Substitutions in a minibinder against hypoxanthine-guanine phosphoribosyltransferase

An asparagine in a target loop stands out at this site, because both helices of the binder pack against it. The target is hypoxanthine-guanine phosphoribosyltransferase from Betaproteobacteria, a purine salvage enzyme, and the binder is 67 residues long. Nothing here comes from experiment: the structures and the effects on binding are all computational predictions.

Target sequence: MFAQHRQRAKEILKKTELIHDTQAVQAAVSRVAAELNRRFDQPDETAFPLVLGVMGGAVIFTGQLLPQLTFPLEYDYIHVSRYGDDDKGGQLQWKVIPRQNVRDRTVIVLDDILDEGETLAEVKQRLLSMGARDVVLAVFADKQIDKKKAVEADVVGLTVPNKFVIGFGMDTHGYWRNLPEIRAVKSVG

Starting binder: HYTPEEIRRRMAQDRELLAELYAILGYVREARAENAGENDDALDAMIQAVLNLINYIQQQLRELAAQ

The two are predicted to dock like this:
Amino acid sequence: MFAQHRQRAKEILKKTELIHDTQAVQAAVSRVAAELNRRFDQPDETAFPLVLGVMGGAVIFTGQLLPQLTFPLEYDYIHVSRYGDDDKGGQLQWKVIPRQNVRDRTVIVLDDILDEGETLAEVKQRLLSMGARDVVLAVFADKQIDKKKAVEADVVGLTVPNKFVIGFGMDTHGYWRNLPEIRAVKSVG
Amino acid sequence: HYTPEEIRRRMAQDRELLAELYAILGYVREARAENAGENDDALDAMIQAVLNLINYIQQQLRELAAQ
């Protein structure tokens, strides 16, 4: 049984192309850190941001980003999912909510990839409805798609083409989160 | 201020997150061992990233347990 999973994962990897090598990935994390530090590590800054990591593929990005931030912050995570009939046409279900009160706070939301933006748009709208003063969306990757996104990221580490990508926390069927690079799965013709 | 039910719910969620983080840590360590001499610094940074989050969540659990 596990031998079949191992074989499947290896076959998937053979059908990928390199999009961003290890150096580009590391530079992207540092670029997000530099931009957040530029915004919030200022002598007259009074904000005490709440940084929320979106649980899932952003684990590695978040863990590498946080130690590079040089301003005072509070960290927590959130977990959202979409559900069946009782959620059809409705909002995301929050499995994990922030512990902290977001009222009158700057909230920085971290996610691995901005695709169509529906999840992050709903997260942003919910945080604003809870009274957040400002919501900053910082993503590791911005996917270049052929349509208008539901929301744009305020800080972007790197861009990826409109392809299915894996690595650096992003997976396919649980496989390849552990790649230190970003690869795109080649289209099946 | 959290109710006892909210504390228990969050502690349960934090424990589930820790289990997931330990699984991811195992995968990255396995990749590190299988690719020794190749991308060592990057894979070590990924291991440290997961360890940083594990340590943070363990601290959150200790703080919740003290309430």

Each mutant is compared with the baseline, the best design up to that point.

We begin with A49Y, in the binder's second helix, where Ala49 rests on Gly63 and Gln64 of a target helix. The substitution is predicted to be strongly deleterious. No reliable binding pose emerges. Glycine lets a neighbouring helix come very close, which probably leaves no room for a ring.

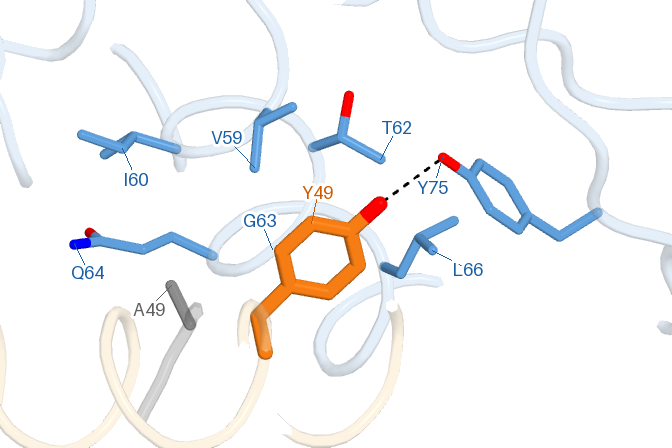
A49Y near target Gly63 and Gln64, with the old side chain gray, the new one orange and target residues blue. The close-ups each come from a single predicted structure, whose polar contacts are dashed; the text counts only contacts that most of the models share.

In the first helix, A31I replaces an alanine that touches target Asn178, the loop asparagine. This mutant ranks worse. Its placement on the target is uncertain, so crowding by the branched side chain is only a possible explanation.

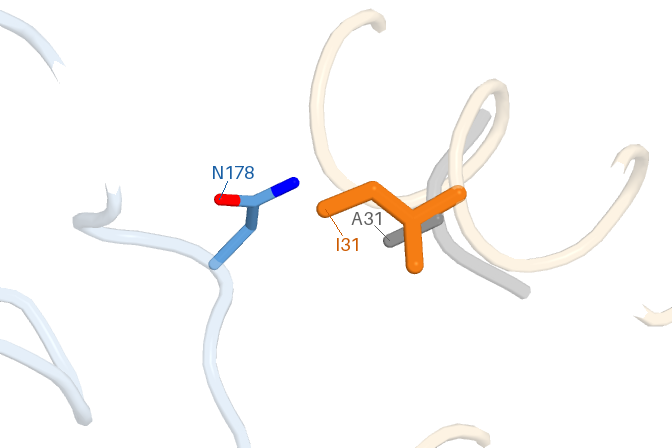
A31I, overlaid on the baseline pose, beside target Asn178.

Y56I changes a second-helix tyrosine that lies against target Tyr75 and hydrogen-bonds to its backbone. The mutant ranks far better and becomes the baseline. Ile56 keeps the packing, binder Gln60 now bonds to the Tyr75 backbone, and binder Asn39 loses its hydrogen bond to target Thr22. A more compact hydrophobic residue may let Gln60 reach the target strand.

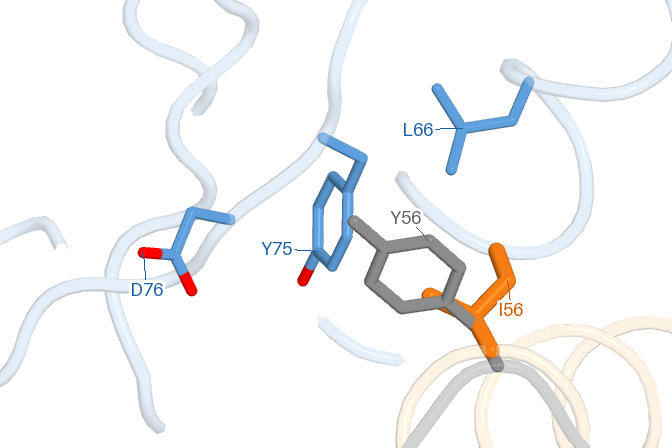
Y56I with target Leu66, Tyr75 and Asp76.

A49M returns to Ala49, which in this baseline meets target Ile60, Gly63 and Gln64. The predicted effect is strongly deleterious. The complex cannot be modelled with confidence, and it seems that even a flexible side chain is too large here.

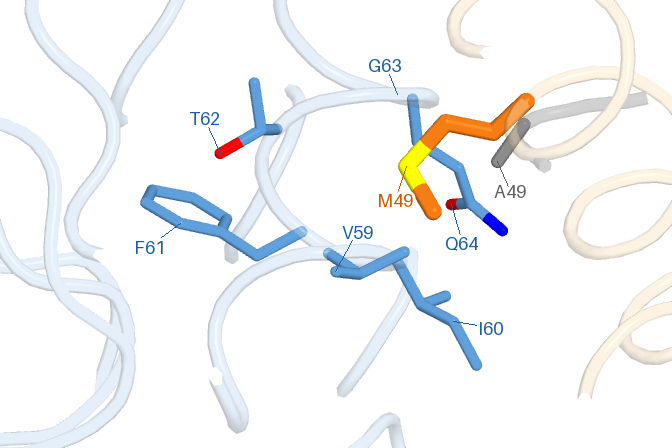
A49M, overlaid on the baseline pose, near target Ile60, Gly63 and Gln64.

Binder Tyr27, in the first helix, packs against target Asn178 and makes a backbone hydrogen bond to it. Y27Q is predicted to be beneficial and is carried forward. Gln27 preserves both contacts and adds a hydrogen bond to the backbone of target Gly174, although the bond from binder Ala45's backbone to target Gln64 disappears. A flexible amide plausibly suits the polar groups of this loop better than a ring does.

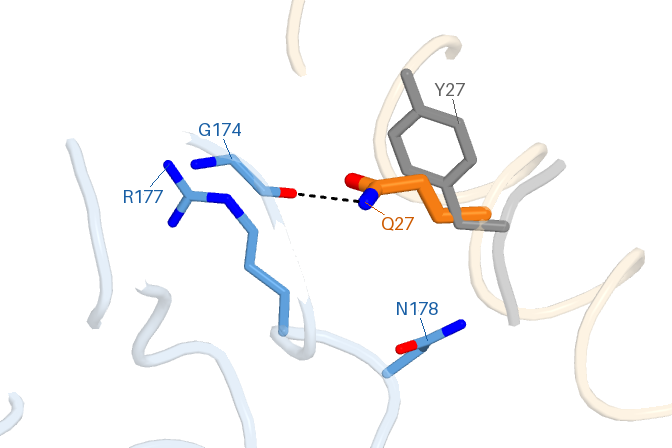
Y27Q with target Gly174, Arg177 and Asn178.

R10I removes a first-helix arginine that forms a salt bridge with target Asp76, bonds to the backbone of Ile97, and lies against Tyr77 and the like-charged Arg99. The substitution is predicted to be neutral, and Arg10 stays. Ile10 only grazes Arg99. Relief of charge repulsion may offset the lost contacts.

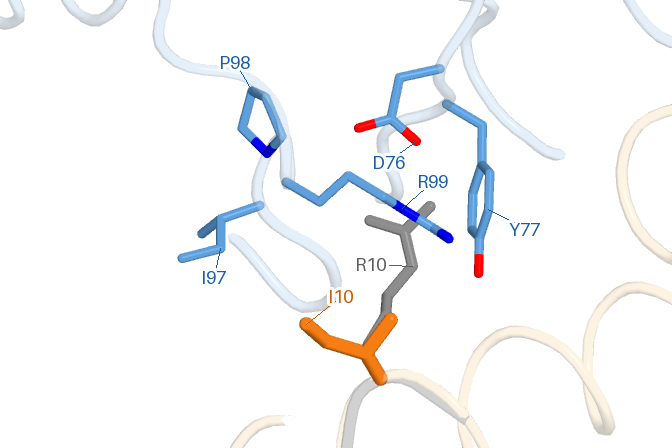
R10I with target Asp76, Tyr77, Ile97 and Arg99.

Near the end of the second helix, E63Q takes the charge off a glutamate that just brushes target Arg99. The ranking hardly moves, so the baseline stands. Gln63 has no persistent target contact, and binder Ala45 regains its bond to target Gln64. The position is probably too peripheral to matter much.

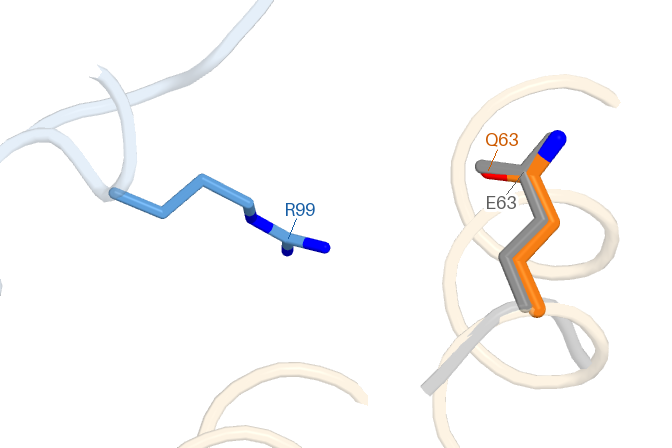
E63Q near target Arg99.

L53H alters a second-helix leucine nestled among target Val59, Thr62, Gly63 and Tyr75. It is predicted to be deleterious. His53 trades Gly63 for Met55 and hydrogen-bonds to Tyr75. Among other shifts, binder Glu16 gains a salt bridge with target Lys95, while binder Ile24 and Ala49 lose touch with target Val59 and Gln64, respectively. The new bonds apparently fail to repay the cost of putting a polar ring in a largely hydrophobic patch.

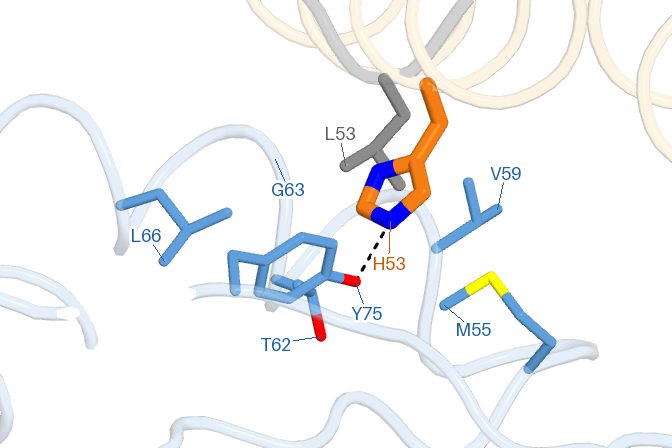
L53H among target Met55, Val59, Thr62, Gly63 and Tyr75.

Binder Ala42, early in the second helix, makes only light contact with target Thr22 and Pro180. A42L ranks far worse. Leu42 reaches target Thr22 and Gln26, but binder Leu53 comes away from target Gly63. Extra bulk at this end may lever the helix out of position.

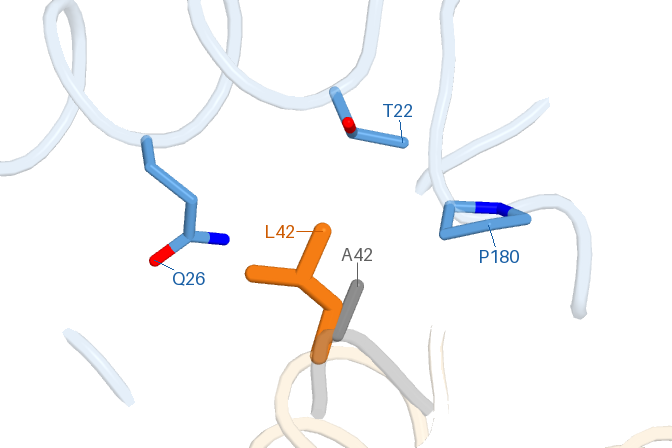
A42L with target Thr22, Gln26 and Pro180.

L17F enlarges a first-helix leucine that sits against target Met55 and Tyr77. The mutant ranks better and takes over as the baseline. Phe17 holds both contacts and extends to target Val59, suggesting that the ring fills this hydrophobic surface more completely. Nearby contacts also rearrange: binder Arg10 leaves target Asp76 and Tyr77, and both it and binder Gln13 hydrogen-bond with target Arg99.

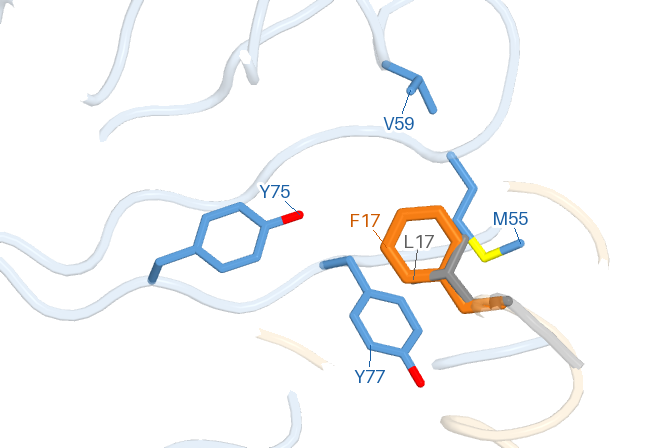
L17F with target Met55, Val59 and Tyr77.

With A42T we revisit Ala42, now resting on target Thr22. The prediction is deleterious. Thr42 touches target Gln26 and Pro180 as well as Thr22. As with leucine, wider contact accompanies a poorer rank, which suggests that the space suits a small residue.

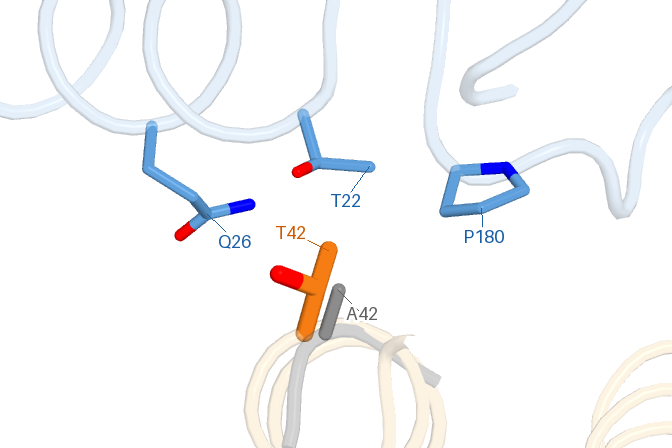
A42T with target Thr22, Gln26 and Pro180.

A49T puts threonine where alanine meets target Ile60, Gly63 and Gln64. This mutant ranks far worse. Thr49 touches the same residues, while farther away binder Arg10 and Gln13 lose their hydrogen bonds to target Arg99 and other bonds form. The local contacts do not explain the drop, but tyrosine, methionine and threonine together point to a tight size limit.

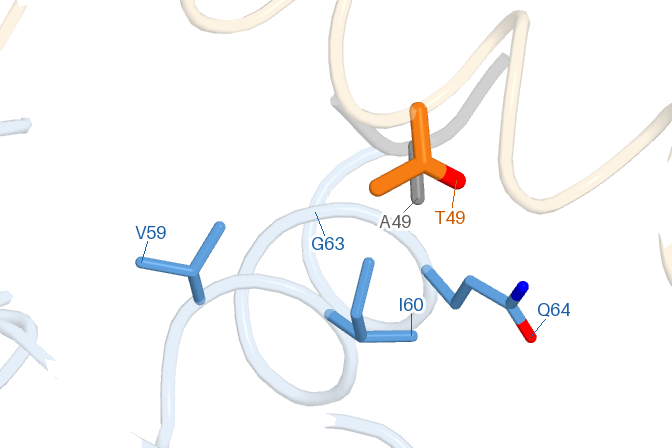
A49T with target Ile60, Gly63 and Gln64.

In the second helix, binder Asn52 hydrogen-bonds to the backbone of target Gly63. N52Y is predicted to be neutral and is not kept. Tyr52 lies on target Leu66 and Pro67 instead, while binder Ala49 loses contact with target Ile60 and binder Gln60 loses its bond to target Tyr75. The gains and losses may cancel.

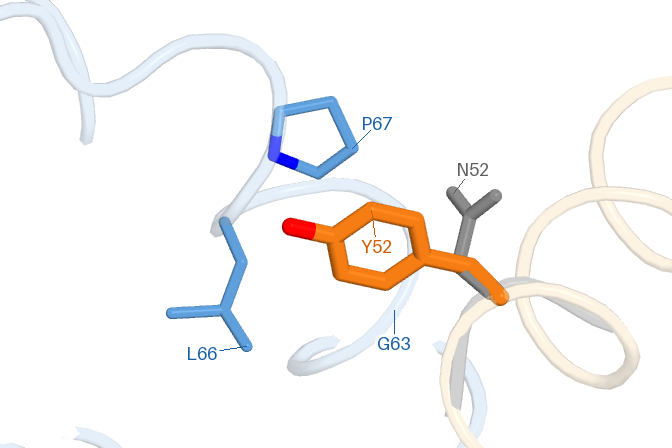
N52Y with target Gly63, Leu66 and Pro67.

E20S shortens a first-helix glutamate that leans on target Met55. The mutant ranks about level with the baseline, which is retained. Ser20 scarcely reaches Met55, so that contact probably contributes little.

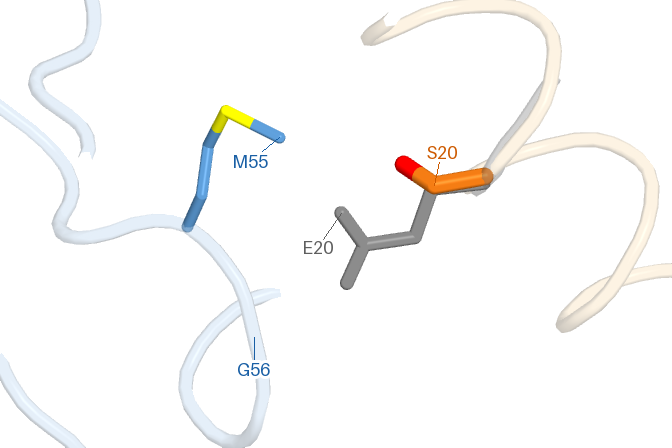
E20S near target Met55 and Gly56.

N52L offers another replacement for the asparagine bonded to target Gly63. The predicted effect is neutral, and Asn52 remains. Leu52 touches target Pro67, and binder Ala49 again parts from target Ile60. Hydrophobic packing seems an even trade for the hydrogen bond.

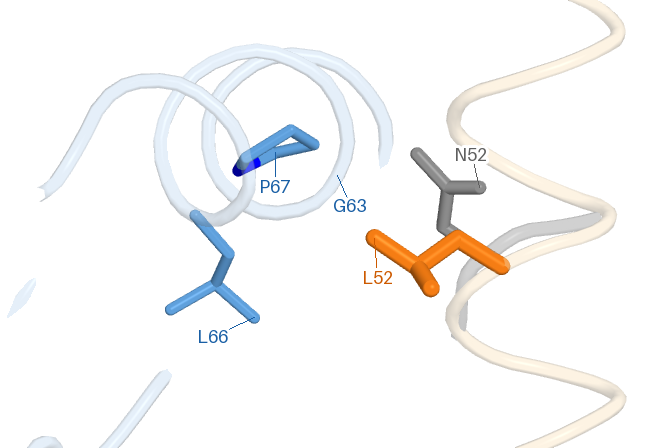
N52L with target Gly63, Leu66 and Pro67.

E20Y places a ring where Glu20 contacts target Met55. The rank is essentially unchanged, and the substitution is not adopted. Tyr20 packs against target Met55, Gly56 and Val59 and hydrogen-bonds to Arg177 and the Gly56 backbone, while binder Ile24 loses Val59. The tyrosine may partly displace a neighbour's contribution, so a richer set of contacts need not mean stronger predicted binding.

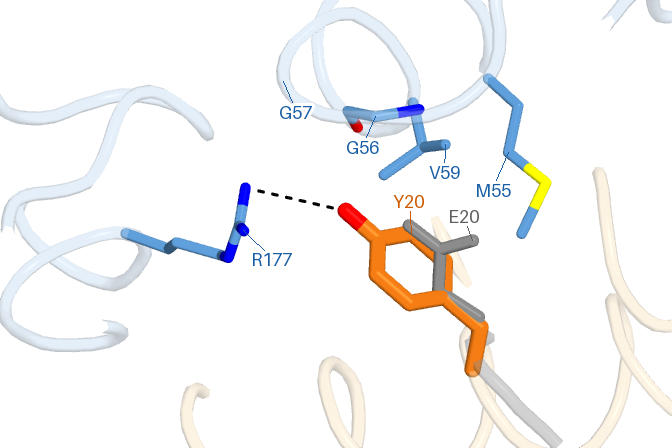
E20Y with target Met55, Gly56, Val59 and Arg177.

R10K keeps the charge of Arg10, which now packs against target Arg99 and shares backbone-mediated hydrogen bonds with it. The substitution is predicted to be neutral, leaving the baseline in place. Lys10 keeps the hydrogen bonds but loses the packing, and its charge sits near Arg99. Taken with R10I, this suggests that the side chain here matters little.

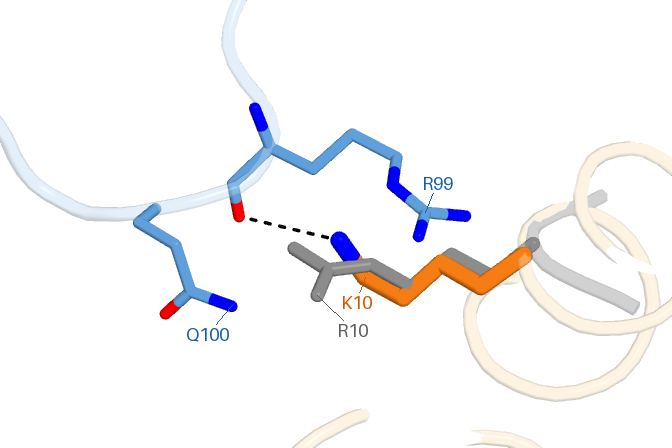
R10K near target Arg99 and Gln100.

The best design overall carries Y56I, Y27Q and L17F. It ranks far better than the start, and its interface is predicted with confidence.

Final binder: HYTPEEIRRRMAQDREFLAELYAILGQVREARAENAGENDDALDAMIQAVLNLINIIQQQLRELAAQ

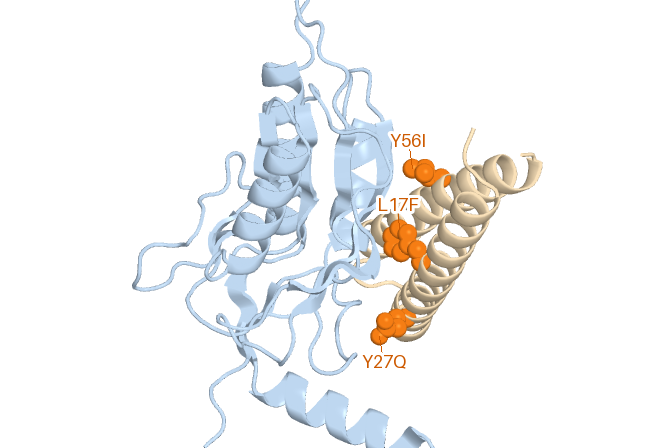
The final complex, with the target pale blue, the binder pale orange, and the substituted side chains Phe17, Gln27 and Ile56 as orange spheres.

For this target, the predictions favor a hydrophobic centre. Binder position 17 prefers phenylalanine to leucine against target Met55, Val59 and Tyr77, position 56 prefers isoleucine to tyrosine against target Tyr75, and position 53 prefers leucine to histidine. Binder Leu21, Ile24, Met46 and Ile57 extend this surface in the model, with Met46 reaching target Ile60, Phe168 and the Asn178 loop, though these positions are untested. At that loop, binder Gln27 is favored, probably because its amide can bond to the target backbone.

Binder positions 10, 20, 52 and 63 tolerate the substitutions tried but gain nothing from them. The predictions argue against a polar ring at 53 and against added bulk where the two proteins come close: they favor alanine at binder positions 31 and 42, and above all at 49, opposite target Gly63.